# Substitutions in a minibinder against a Methanobrevibacter transcriptional regulator

The starting design was an 88-residue helical minibinder that laid three helices against a winged helix-turn-helix transcriptional regulator from Methanobrevibacter. Nothing was measured at the bench: the structures and binding effects are all computed predictions.

Target sequence: MEEKLNKDEIWDLIGFIKISQTRYNTLKALEKDFLMPSEISRRTGIRTSQVSSALQKMKARGLVVCKNEHVRKGRIYMITEKGSMLLDMLDNNI

Starting binder: GEEEDKEVEEQAANMTEEDLREAEEDDPDVAENFKKALANFDKIREKMKKNPKPSKKDDELLLKYTAEYYKSGKKVYRIIKRRRRRQQ

The two are predicted to dock like this:
Amino acid sequence: MEEKLNKDEIWDLIGFIKISQTRYNTLKALEKDFLMPSEISRRTGIRTSQVSSALQKMKARGLVVCKNEHVRKGRIYMITEKGSMLLDMLDNNI
Amino acid sequence: GEEEDKEVEEQAANMTEEDLREAEEDDPDVAENFKKALANFDKIREKMKKNPKPSKKDDELLLKYTAEYYKSGKKVYRIIKRRRRRQQ
């Protein structure tokens, strides 16, 4: 169970998201859904290129995963437990 | 190319009733296949949302239906793009 984040990592992740409304909105769109970048774009109004960039950065931090990494087209994403915990923190005590 | 693939995904996510009616006029089977693919894609995602520990079979179905949704959306996109060229 990867719920053990040290305090410094948690604060770094909070800052990483809070600096970017695009990152927050992209992560929030995945809170309860499995979505493709274009679907996130449709729901958030953010350009698909910006969504894709945010997804890559958040994937590098373990906040989201791509379910089909080997394909170049039609990638679908989901939030991780770490990403969900971060959203709970942000939404309840920013 | 890569620009077409991006446009395909955006078209599928923003599909309107008019888009589907235009596709149906040109090829009813293509329009029908997209509607079915979207329904299957929606169904598996709804099932997995209710079941936070998805089975290996559910994961496989998710990937299959995601691919079918993309492929069918590409066919609709090509019909709409062809119709727009005829209007020029």

On binder helix 1, E2 and D5 paired with target R72 and K73, while E9 and A13 sat against target M36, S38 and E39. Helix 3 placed F41 on target M36 and I76, R45 and M48 on target F34, and K49 beside target D33. Helix 4 followed the target loop residues from K67 to I76. Each mutant was built on, and compared with, the template, meaning the best design up to that point.

## D59->Q

D59->Q, on helix 4, was predicted to be harmful. The aspartate's salt bridge to target K67 became a hydrogen bond, and a neutral amide was probably a poorer partner for that lysine.

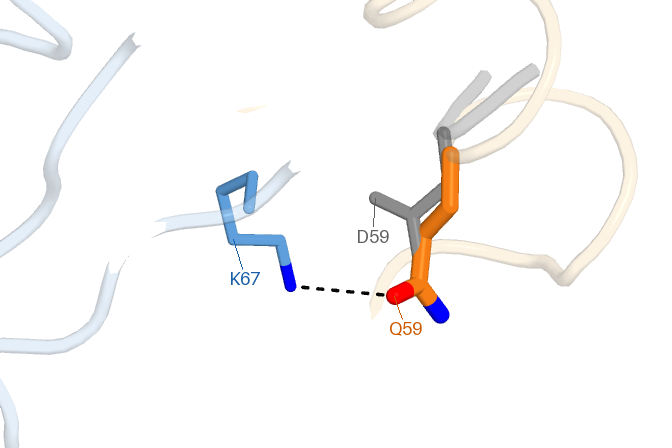
D59->Q beside target K67, with the old side chain gray, the new one orange and target residues blue. The close-ups each come from a single predicted structure, whose polar contacts are dashed; the description keeps to bonds found in a majority of the models.

## A13->V

A13->V, on helix 1, came out ahead in the prediction and became the template. Valine kept alanine's contacts with target S38 and E39 and also reached R42, adding a backbone hydrogen bond there. The extra coverage of this target helix apparently outweighed a lost hydrogen bond between binder E9 and target G74.

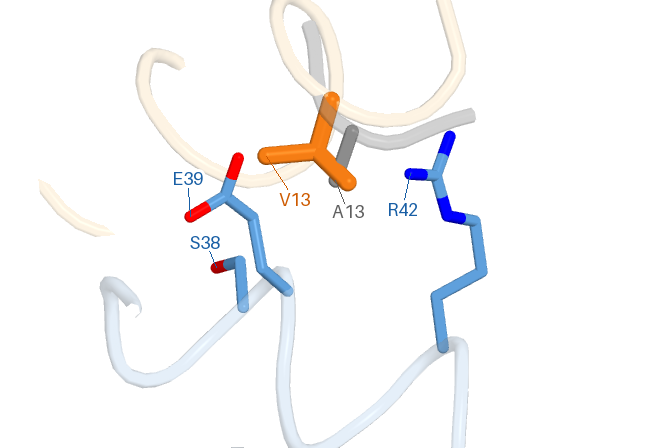
A13->V with target S38, E39 and R42.

## V13->A, M48->I and T66->H

The calculation strongly disfavored V13->A with M48->I and T66->H, and could not place the binder reliably. The reversion gave up the valine's benefit, while the other substitutions altered side chains resting on target F34 and I76. Their shares of the loss could not be separated.

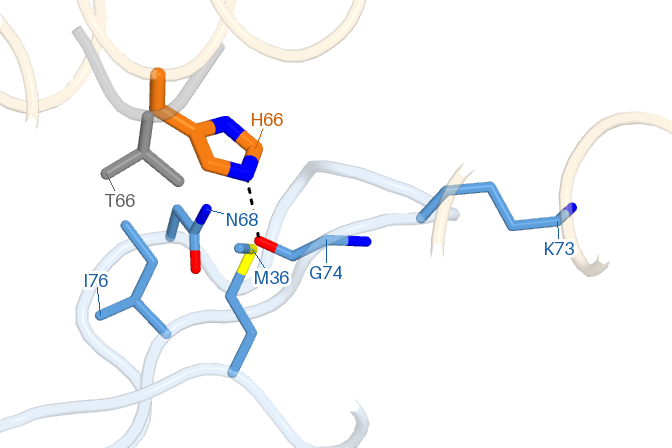
T66->H near target G74 and I76.

## L63->I

L63->I, on helix 4, was predicted to be harmless but no improvement, so leucine stayed. Both isomers lay against target K67 and N68, suggesting that branching mattered little here.

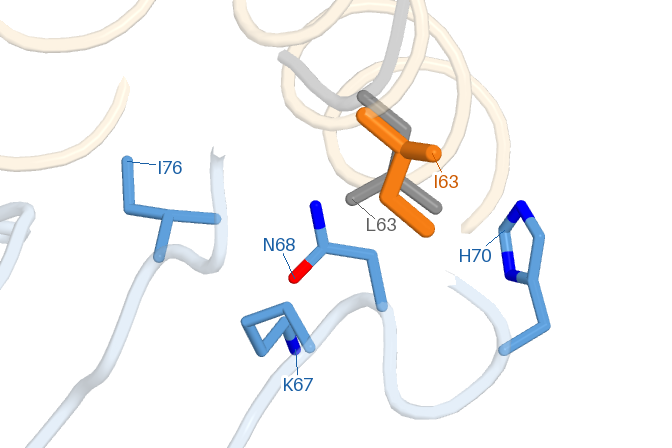
L63->I beside target K67 and N68.

## R45->E and D59->N

Together, R45->E and D59->N came out far behind in the prediction, with no dependable binding mode. Binder R45 had lain on target F34, hydrogen-bonded to its backbone and paired with target E39. Glutamate would presumably repel E39, while asparagine removed the charge facing target K67.

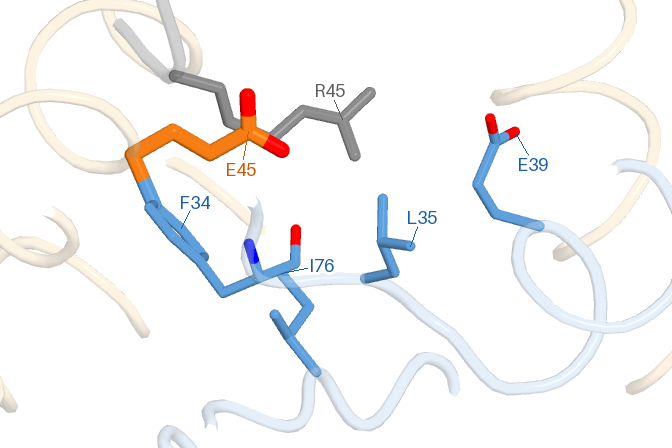
R45->E near target F34 and E39.

## R45->M and K49->D

R45->M with K49->D was predicted to be very harmful, and the complex became uncertain. These helix 3 positions had formed salt bridges with target E39 and D33. Removing both positive charges and adding an acid probably suited that acidic patch badly.

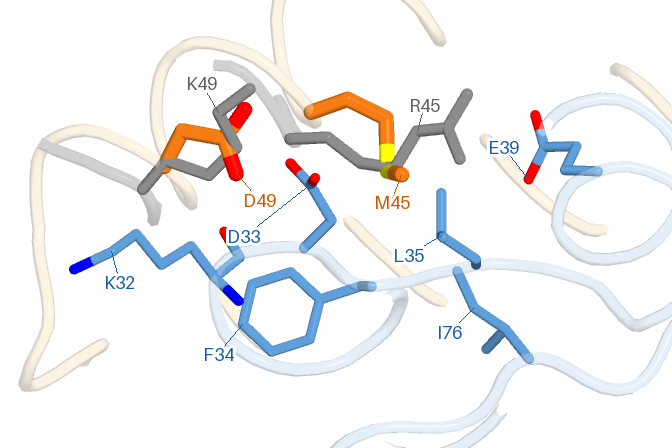
R45->M and K49->D laid onto the template's pose, near target D33, F34 and E39.

## R45->Q

Even alone, R45->Q was heavily disfavored by the calculation, leaving no trustworthy placement. Glutamine can donate hydrogen bonds, but it is shorter and neutral. Engaging target F34 and E39 together seemed to require arginine's reach, charge or both.

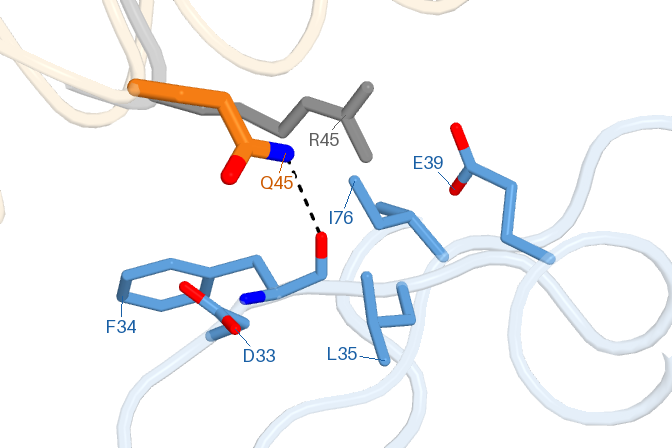
R45->Q near target D33, F34 and E39.

## K6->H and L62->Y

The mutant carrying K6->H and L62->Y fell far behind in the prediction and could not be docked with confidence. Binder K6 had no persistent contact, whereas L62 nestled against target K67 and I76. Crowding by the larger tyrosine was the likelier cause, though it was not tested alone.

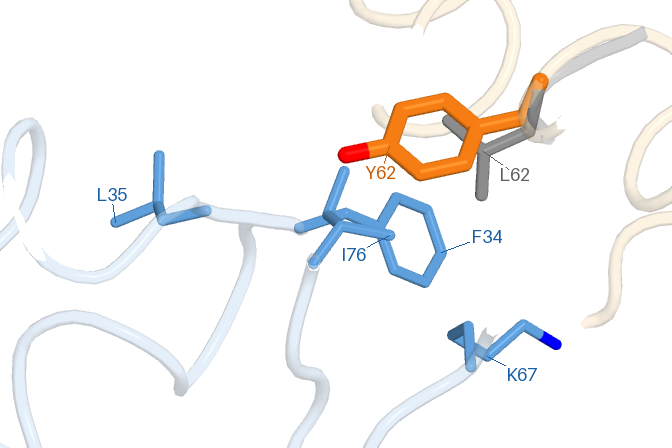
L62->Y laid onto the template's pose, near target F34, K67 and I76.

## V13->Y, M48->F and L63->Q

Combining V13->Y, M48->F and L63->Q was predicted to be very harmful. Tyrosine lost valine's contacts with target R42, phenylalanine stayed on target F34, and glutamine traded leucine's packing for a hydrogen bond to the target K67 backbone. Binder E9 also stopped packing against target M36 and S38, so the added bulk may have displaced helix 1.

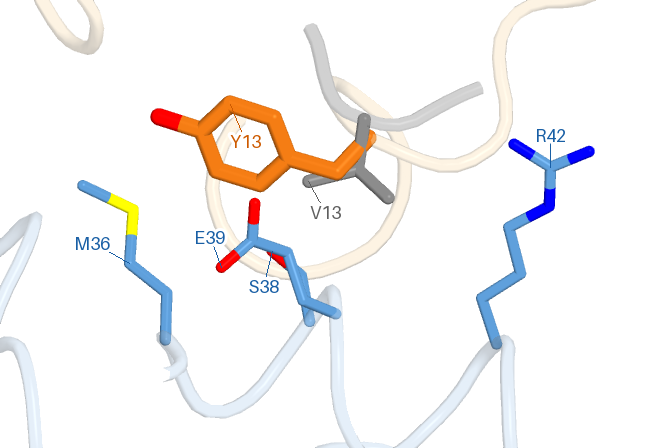
V13->Y with target M36, S38, E39 and R42.

## E10->R, K49->M and Y70->K

E10->R, K49->M and Y70->K were strongly disfavored as a set, and the calculation found no convincing complex. The original residues had contacted target T48, D33 and K73, respectively. The new lysine may have been repelled by target K73, but no single substitution could be blamed.

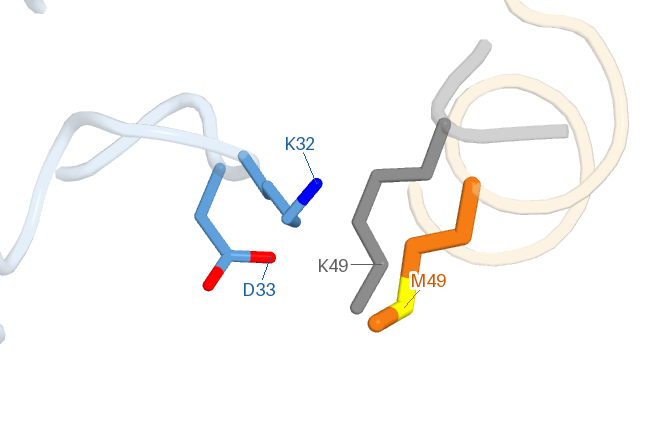
K49->M laid onto the template's pose, near target K32 and D33.

## K6->S and V13->Y

K6->S with V13->Y came out behind in the prediction. Serine gained a hydrogen bond to target K73. Tyrosine reached target M36 and kept the backbone bond to R42, but lost the packing there, and binder E10 let go of target T48. Again, the ring seemed a poorer fit than valine.

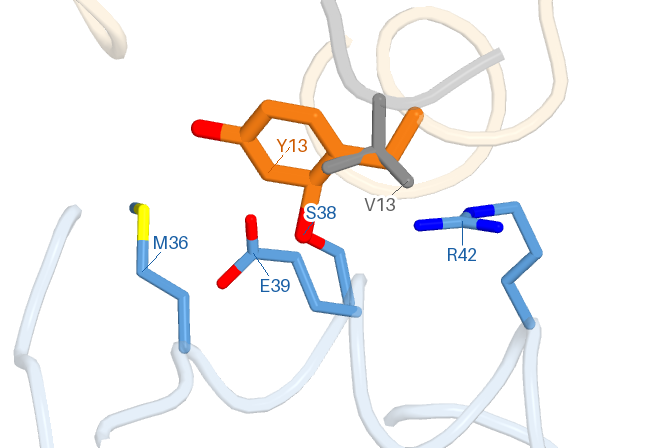
V13->Y beside target M36, S38, E39 and R42.

## R45->Y

R45->Y was predicted to do great harm, leaving the binder's position unresolved. An aromatic ring could in principle stack on target F34, but cannot form a salt bridge with target E39, so packing alone was probably insufficient.

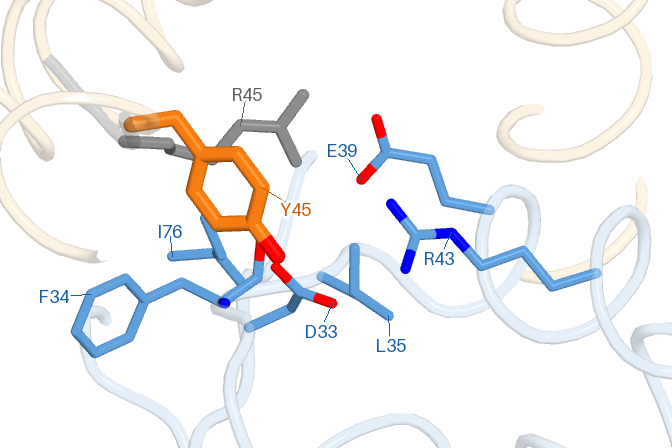
R45->Y laid onto the template's pose, near target F34 and E39.

## F41->L and R45->K

F41->L plus R45->K came out far behind in the prediction. Lysine preserved arginine's kinds of contact and added a salt bridge to target D33, whereas leucine lost the ring's hold on target M36 and I76. That pointed to lost hydrophobic packing, although a cost from lysine could not be excluded.

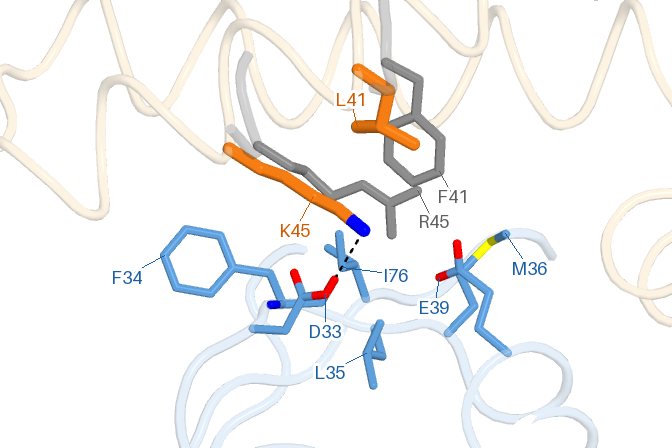
F41->L and R45->K near target D33, F34, M36, E39 and I76.

## E10->S

The calculation favored E10->S, on helix 1, and it joined the template. Glutamate's hydrogen bond to target T48 disappeared, serine only grazed target S38, and binder K74 again lay near the like-charged target K73. These contacts did not explain the gain.

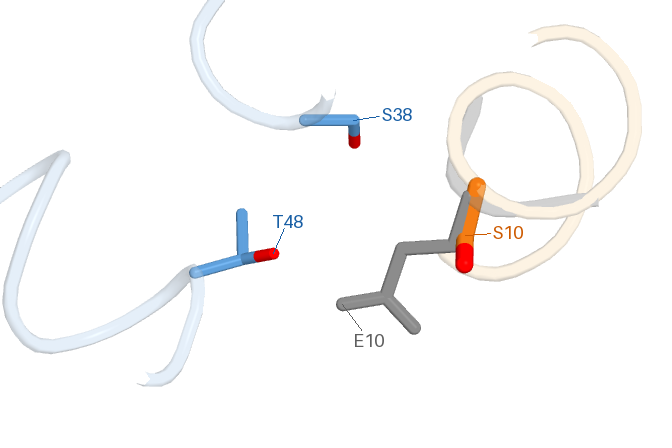
E10->S with target S38 and T48.

## K49->M, Y70->M and K74->E

K49->M, Y70->M and K74->E were jointly predicted to be helpful, and all were carried forward. Binder M49 gave up a salt bridge but spread across target K32, D33 and F34. Binder M70 kept tyrosine's contacts with target K73 and G74 and added M36.

Binder E74 turned a like-charge encounter with target K73 into a salt bridge, and on helix 1, D5 gained another with target R72. Better charge matching and flexible nonpolar packing could both have contributed.

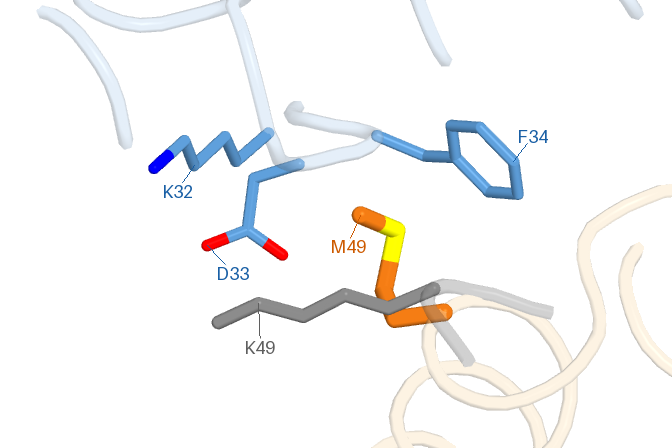
K49->M with target K32, D33 and F34.

## L38->E, M49->K and T66->H

L38->E, M49->K and T66->H came out about level in the prediction and were not kept. Binder position 38 made no lasting contact either way. Lysine regained the salt bridge to target D33 at the expense of packing, and histidine added a hydrogen bond to the target G74 backbone. The effects may have been small or may have cancelled.

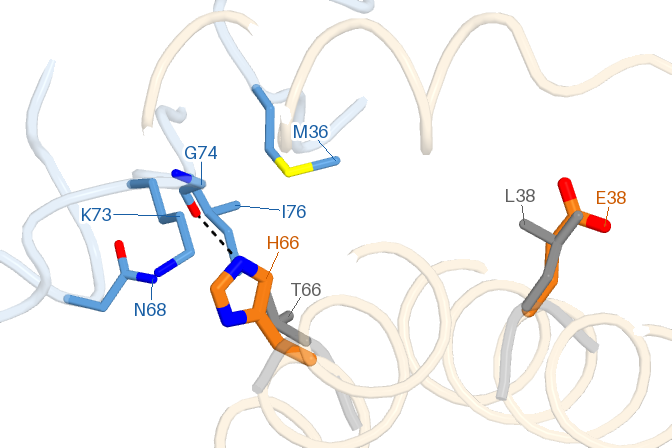
T66->H and L38->E, with target residues including G74 and I76.

## V13->E

V13->E was sharply disfavored by the calculation. Glutamate hydrogen-bonded to target S38 but lost valine's packing on target E39 and R42, while binder D5 swapped target K73 for R75. An acid so near target E39 may have pushed helix 1 out of position.

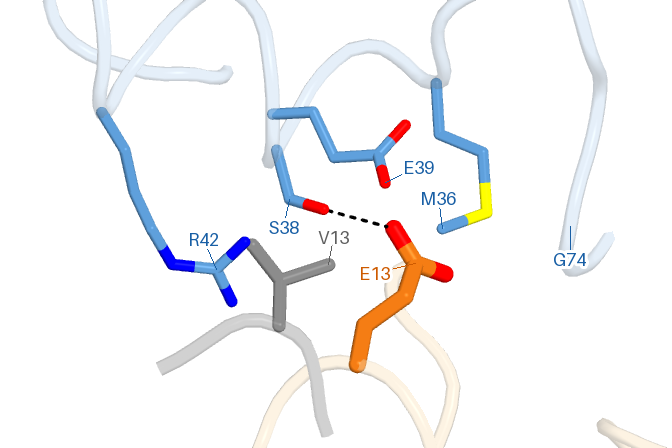
V13->E near target S38, E39 and R42.

## F41->W and T66->N

F41->W with T66->N came out ahead in the prediction, and both entered the template. Tryptophan still covered target M36 and I76 and added a hydrogen bond to target E39, which phenylalanine's ring cannot make. Asparagine stayed against target I76 and replaced threonine's packing on target G74 with a bond to its backbone. Either new hydrogen bond could underlie the gain.

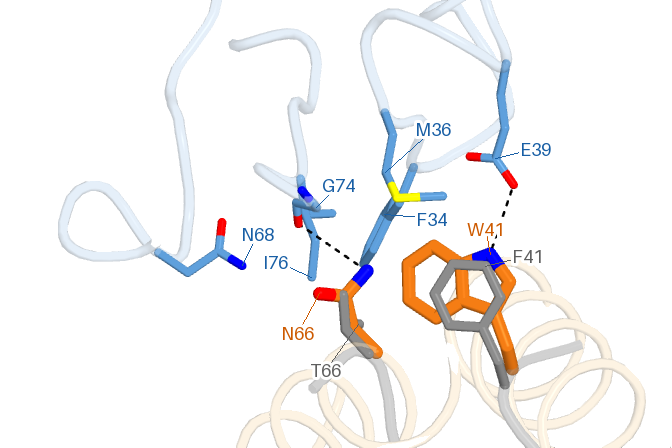
F41->W and T66->N near target M36, E39, G74 and I76.

## E9->Q, M49->K and E74->K

E9->Q, M49->K and E74->K together were predicted to be very harmful. Binder E9 had hydrogen-bonded to target S38 and G74, which glutamine merely brushed. Binder K49 exchanged packing for a salt bridge to target D33, and binder K74 lost the pairing with target K73. Removing two acids beside the target's basic loop plausibly loosened that whole edge.

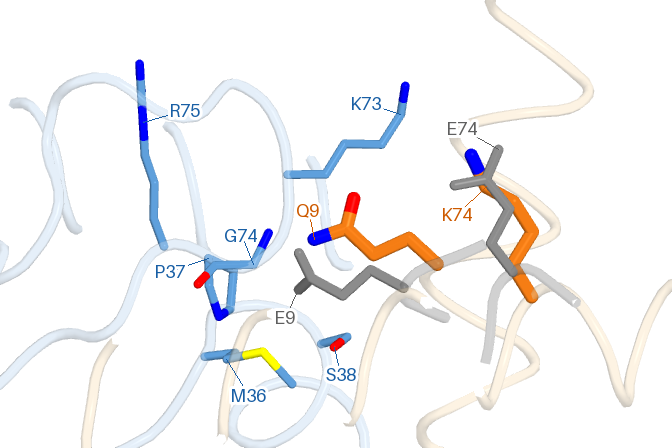
E9->Q and E74->K near target S38, K73 and G74.

## The final design and what the target wants

The best design carried E10->S, A13->V, F41->W, K49->M, T66->N, Y70->M and K74->E. It came out far ahead of the start in the prediction, with a confidently modelled interface.

Final binder: GEEEDKEVESQAVNMTEEDLREAEEDDPDVAENFKKALANWDKIREKMMKNPKPSKKDDELLLKYNAEYMKSGEKVYRIIKRRRRRQQ

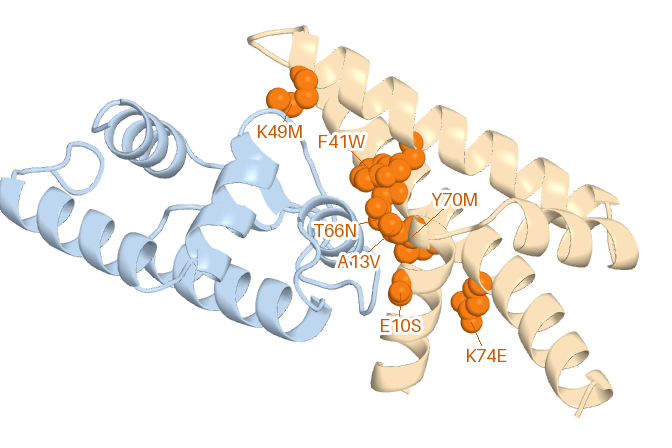
The final complex, with the target pale blue, the binder pale orange and side chains that differ from the start as orange spheres.

The predictions favored a nonpolar center over target F34, M36 and I76, supplied by binder W41, M48, M49, L62, Y69 and M70. Within it, they favored arginine at binder position 45, linking target F34 and E39; every mutant replacing it fell far behind. A large aromatic at 41 and a hydrogen-bonding side chain at 66 also looked suitable, though that evidence came from combined substitutions.

Around the center, the predictions favored acids at binder positions 5, 59 and 74, facing target R72, K67 and K73, and at 9, bonding to the target backbone. Of these, only 59 was tested alone. Helix 1 did best with serine at 10 and compact, nonpolar valine at 13, while position 63 on helix 4 accepted leucine or isoleucine.

The calculations argued against neutralizing binder R45 or D59 and against glutamate at 13. Less directly, they also warned against tyrosine at 13 or 62, a smaller side chain at 41, and lysines facing the target's basic loop.